The target was an SprT-like domain-containing protein from Alphaproteobacteria: MTPAKLVASLPESIRVGPHSIAIHAMDSRQAAEGRCYGFFSSIENRISIDGDMATLSRVCDTFLHEVTHAIWWAYGIEVGDCEERVVSIMGTAWTQVYRDNPWLLDWLKKALK

The starting binder was a nanobody: QVQLQESGGGLVQAGGSLRLSCAASGYSISDYHLGWYRQAPGKEREFVAAISSIGLTNYADSVKGRFTISRDNAKNTVYLQMNSLKPEDTAVYYCAAQYKDSYGKIYWGQGTQVTVSS

Structure prediction before any mutation:
Amino acid sequence: MTPAKLVASLPESIRVGPHSIAIHAMDSRQAAEGRCYGFFSSIENRISIDGDMATLSRVCDTFLHEVTHAIWWAYGIEVGDCEERVVSIMGTAWTQVYRDNPWLLDWLKKALK
Amino acid sequence: QVQLQESGGGLVQAGGSLRLSCAASGYSISDYHLGWYRQAPGKEREFVAAISSIGLTNYADSVKGRFTISRDNAKNTVYLQMNSLKPEDTAVYYCAAQYKDSYGKIYWGQGTQVTVSS
């Protein structure tokens, strides 16, 4: 399993709360010019990630990072929310993400060996 | 927080063109994902176009090939070039901004009216 094949194995979207968030793989030129591994855009309802990262761990870290941004947006977490509110929402949201996306556990198993 | 001011709206005949501008203040837009939404009377606000902080563009199917989004970070401005306008493009157009490394909160402009007559 290469990092590029791991990215290519992502489905077209991930469900986060009520939203179906598109998943877009950037070509390496676009990612290099932007100097980023990935981003979440609520404006586009889309996660974009570098299609050719150096390691499986970077792919996994990047994807989960962007899903975490999507969770913040979808569940209304804001700057200044107390720690307990954030922790409670994150636990609920990740549980639902795993339930709504059966492919995700298998994908993580590949990323983490 | 970033503040957004749209301009360039107006009345235009079908088949015509308009260029919307959205000037940002308070913060540089270079670290923002930017976009345009529109809202017709009695309808929900809908996605039109986006340009990411790294220049990737995305368009609603209804405007592909007719509208072009662009950004000028030096002028702190995002643009929407609207060509081949149709009556169904009549709406209030809103500029939108989201900080690239944040929780997805969208900052909105106050909107500019575009009216396309037949």

The site centred on the target's F39–S41 strand and the S42–E44 loop that follows it. Binder residues H33, S52, I54 and L56 gathered around target F39, while binder Y37 and Q98 hydrogen-bonded to the target backbone along this stretch. The nanobody's CDR3 loop also reached target H69, W72, W73 and V79. Numbering runs sequentially along each chain, without an antibody scheme. All structures and binding effects described here were computed, not measured.

The first variant, L56R/A96P/Y103I, was predicted to be strongly deleterious. Binder L56 had rested against target M26, Q30 and F39, A96 against I43, and Y103 against W72 and V79. The variant could not be placed reliably. A charge on a largely nonpolar patch, a backbone-constraining proline or the lost aromatic ring could each have been responsible.

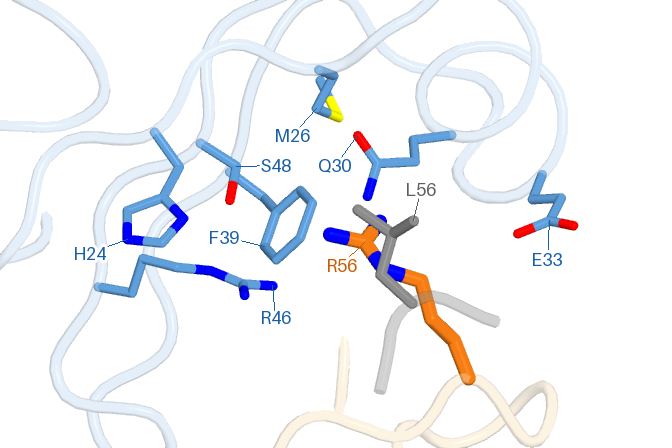
L56R is shown near target M26, Q30 and F39, with the old side chain gray, the new one orange and target residues blue. Throughout, dashed lines are the polar contacts of just the one model drawn; the discussion ignores those that don't recur across predictions.

L56I/Y103P was predicted to be beneficial. Binder I56 kept leucine's contacts with target M26, Q30 and F39. P103 lay against target H69 and W73, giving up tyrosine's packing and its backbone hydrogen bond to W73. Backbone bonds from binder S102 and G104 also disappeared. Proline may have compensated by stiffening the loop, though its effect was not isolated. Both substitutions were carried forward.

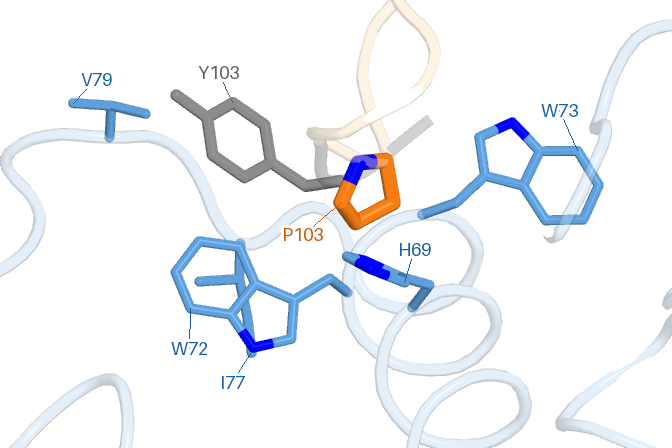
Y103P is shown with target H69, W72, W73 and V79.

Adding S53D/Q98E/S102Y was expected to give a stronger binder. Binder E98 lost glutamine's bond to the target F40 backbone but hydrogen-bonded to S41 and S42, whose hydroxyls suit a carboxylate. Binder Y102 packed against target V79, which serine had only grazed, while position 53 made no lasting contact. Binder G104 regained its backbone bond to target S42, although I54 slipped off target F39 and P103 off W73. This became the best design so far.

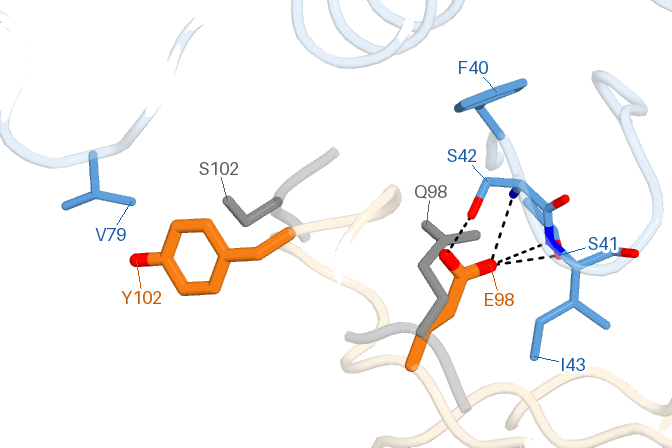
Q98E and S102Y are shown with target S41, S42, I43 and V79.

I56L/E98Q/Y99H was expected to be a much weaker binder. Leucine at 56 missed target Q30, and Q98 traded the hydrogen bond to target S41 for one to the F40 backbone. Binder G104 lost its bond to target S42, and position 99 had no stable contact either way. The two reversions seemed the likelier causes, and the variant was dropped.

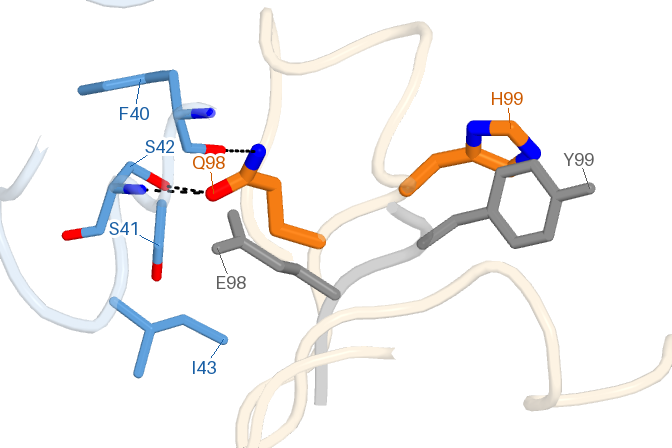
E98Q and Y99H are shown beside target F40 through I43.

For L34G/A97R, the predicted effect was deleterious. Both positions only brushed target I43 before and after, but neighbouring binder H33 lost its packing against target S41. Changes to the nanobody's own packing may have loosened the support beneath H33.

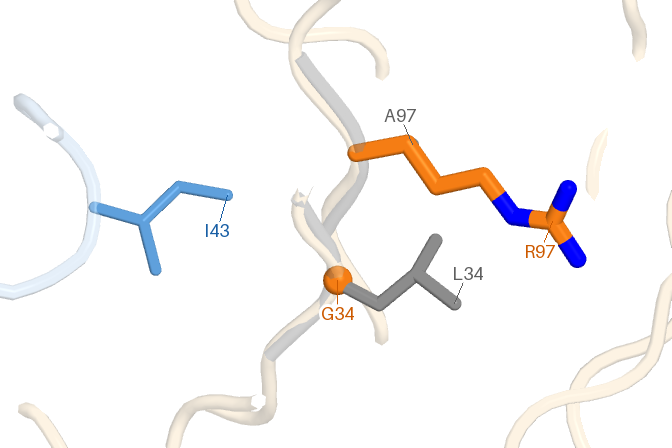
L34G and A97R are shown with target I43.

I54Y/G104R was predicted to be highly deleterious. Binder I54 had fitted against target G34 and C36, and the G104 backbone had bonded to target S42. No dependable complex emerged, perhaps because these close approaches left little room for larger side chains.

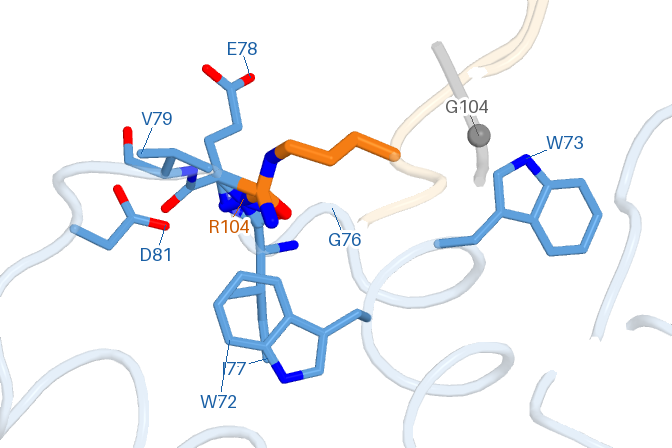
G104R is shown near target W72, W73, E78 and V79.

With L34T/G35H, a much weaker binder was expected. The original residues had scarcely met target I43, and the variant's placement was uncertain, so contacts did not explain the result. The substitutions may have disturbed the nanobody's own fold.

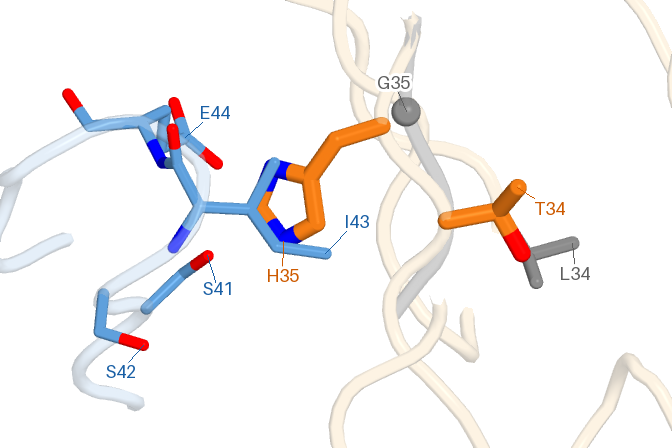
L34T/G35H is laid onto the earlier design's pose beside target S41 through E44.

H33F/L34M/I56L was predicted to be strongly deleterious. Binder F33 kept histidine's contacts with target F39 and S41, and M34 stayed peripheral. L56 held target F39 but lost M26 and Q30, while binder I54 lost target C36. Leucine again covered less of this patch, suggesting that isoleucine's branching fitted better in this design.

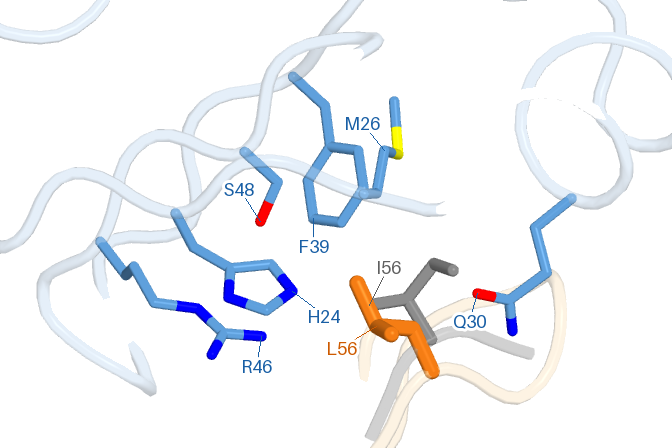
I56L is shown with target M26, Q30 and F39.

The variant L34W/A96W/P103M was expected to be a far weaker binder. Binder A96 had sat against target I43 and P103 against F40 and H69, with L34 at the margin. No reliable binding mode was found. The tryptophans may have overcrowded their surroundings, while methionine removed proline's restraint on the loop.

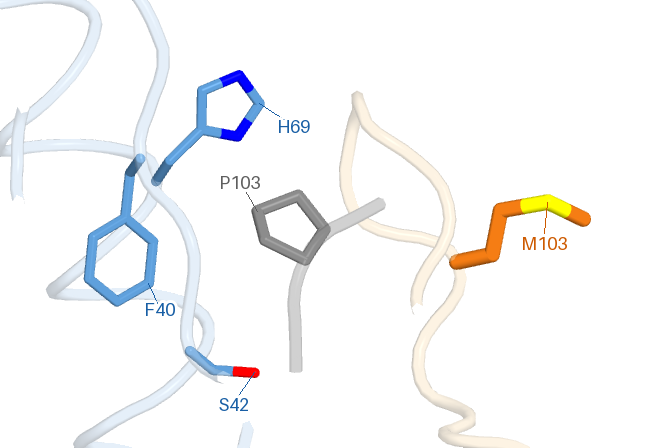
P103M is laid onto the earlier design's pose near target F40, S42 and H69.

S52A/G104R was predicted to be severely deleterious. Binder S52 had touched target F39, and G104 had offered its backbone to target S42. The new contacts could not be established. Arginine at 104 had again accompanied a large predicted loss, which made it suspect without clearing S52A.

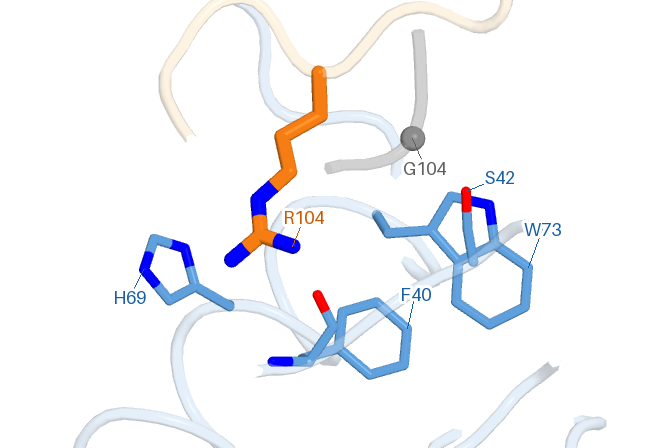
G104R is laid onto the earlier design's pose among target F40, S42, H69 and W73.

Y99H/D101E was predicted to be beneficial. Neither residue at 99 engaged the target steadily, and E101, like the aspartate before it, only skimmed target H69. Their contacts therefore did not explain the gain, though H99 was evidently tolerable in this combination. Both substitutions joined the best design so far.

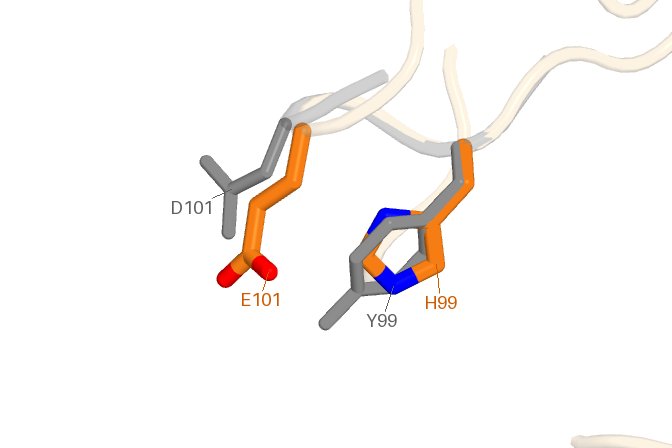
Y99H and D101E are shown with no target residue close enough to draw.

H33N/E98Q was expected to yield a much weaker binder. Binder H33 had leaned on target F39 and S41, while E98 had hydrogen-bonded to S41, S42 and the I43 backbone. The variant had no trustworthy placement. Removing the ring and neutralizing the carboxylate plausibly undermined the centre of the interface.

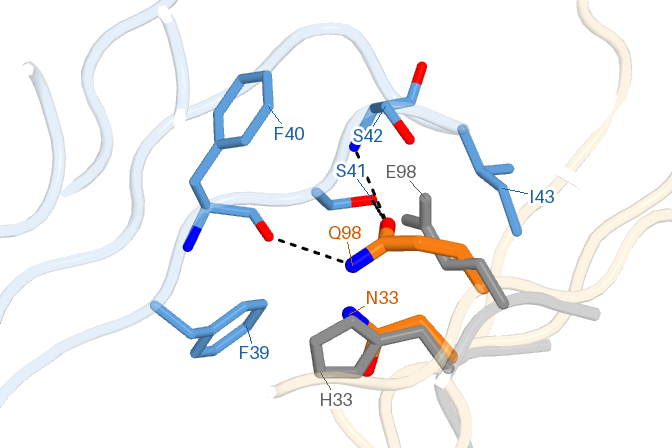
H33N and E98Q are shown along target F39 through I43.

The pair T57N/N58I was predicted to be highly deleterious. In the best design so far, the T57 backbone bonded to target R46, and N58 hydrogen-bonded to target E44 while packing against both. The variant's contacts were unresolved, but isoleucine's side chain could not have replaced the amide's hydrogen bond at this charged patch.

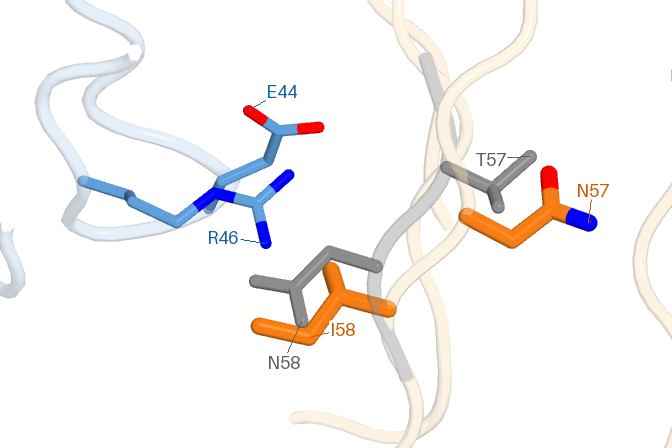
T57N and N58I are shown with target E44 and R46.

From G35S/G104L, a far weaker binder was expected. Binder G35 had lain at the fringe of target I43, and G104 had bonded to S42. No convincing complex was obtained. Leucine and arginine differ chemically, yet variants carrying either at 104 fared poorly, hinting at a need for glycine's small size or backbone freedom.

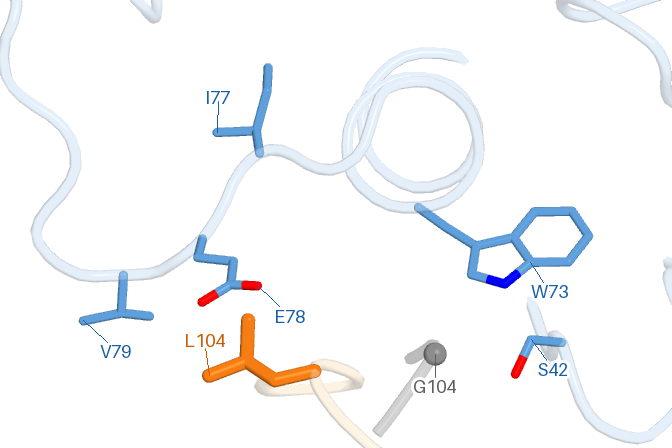
G104L is laid onto the earlier design's pose near target S42, W73 and V79.

I56L/P103K/I106P was predicted to be strongly deleterious. It altered the packing of binder I56 on target M26, Q30 and F39, of P103 on F40 and H69, and of I106 on I43. Lysine added charge and flexibility, and the new proline may have distorted CDR3, but the model was too uncertain to separate these effects.

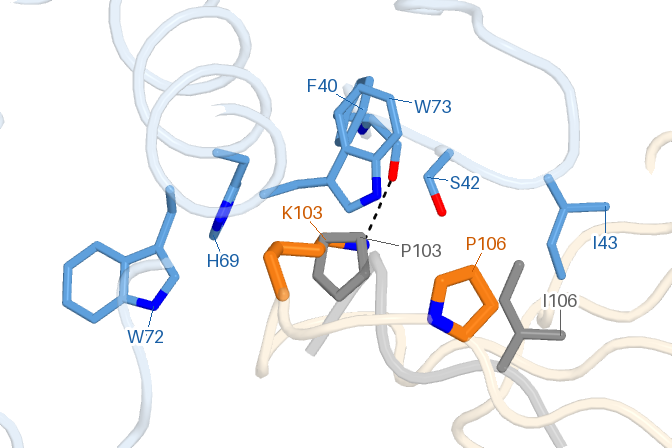
P103K and I106P are shown with target F40, I43 and H69.

H33K/T57S was expected to be a much weaker binder. Binder H33 had met target F39 and S41, and the T57 backbone had bonded to target R46. The variant could not be positioned with confidence. Serine could in principle keep a backbone bond, so exchanging a compact ring for a flexible, charged lysine seemed the likelier problem.

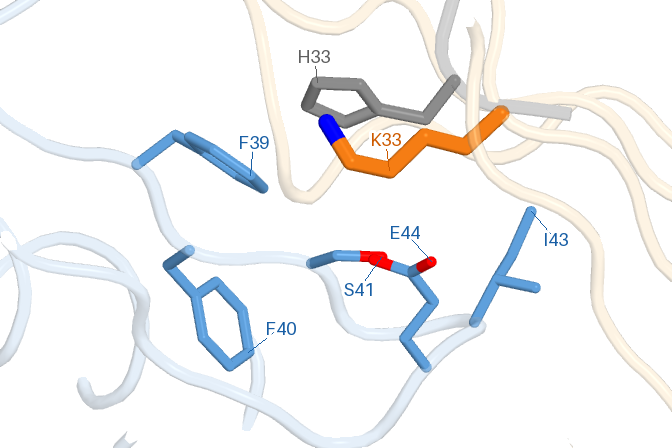
H33K is shown near target F39, S41 and E44.

The best design overall carried S53D/L56I/Q98E/Y99H/D101E/S102Y/Y103P. It had a confidently modelled interface and was expected to be a far stronger binder than the starting nanobody.

Its sequence was: QVQLQESGGGLVQAGGSLRLSCAASGYSISDYHLGWYRQAPGKEREFVAAISDIGITNYADSVKGRFTISRDNAKNTVYLQMNSLKPEDTAVYYCAAEHKEYPGKIYWGQGTQVTVSS

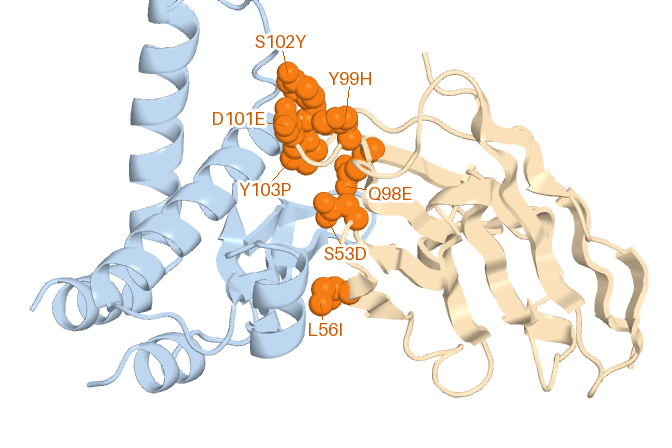
The final complex is shown with the target pale blue, the binder pale orange and side chains that differ from the start as orange spheres.

The predictions favored a polar centre surrounded by snug packing. At the centre, they preferred a carboxylate at binder 98 for target S41 and S42, with glycine at 104 bonding through its backbone. Around target F39, they favored histidine at binder 33, a small residue at 52 and isoleucine at 56, with I54 covering target G34 and C36. Binder Y37, F47, A96 and I106 enclosed target I43, while the T57 backbone and polar N58 met target R46 and E44. In CDR3, an aromatic ring at 102 suited target V79, and proline at 103 suited F40 and H69.

The predictions disfavored bulk at binder 96 or 104, positive charge at 33 or 56, a nonpolar residue at 58, and changes to the supporting L34 and G35. Because every substitution was tried alongside others, these preferences at single positions remain inferences.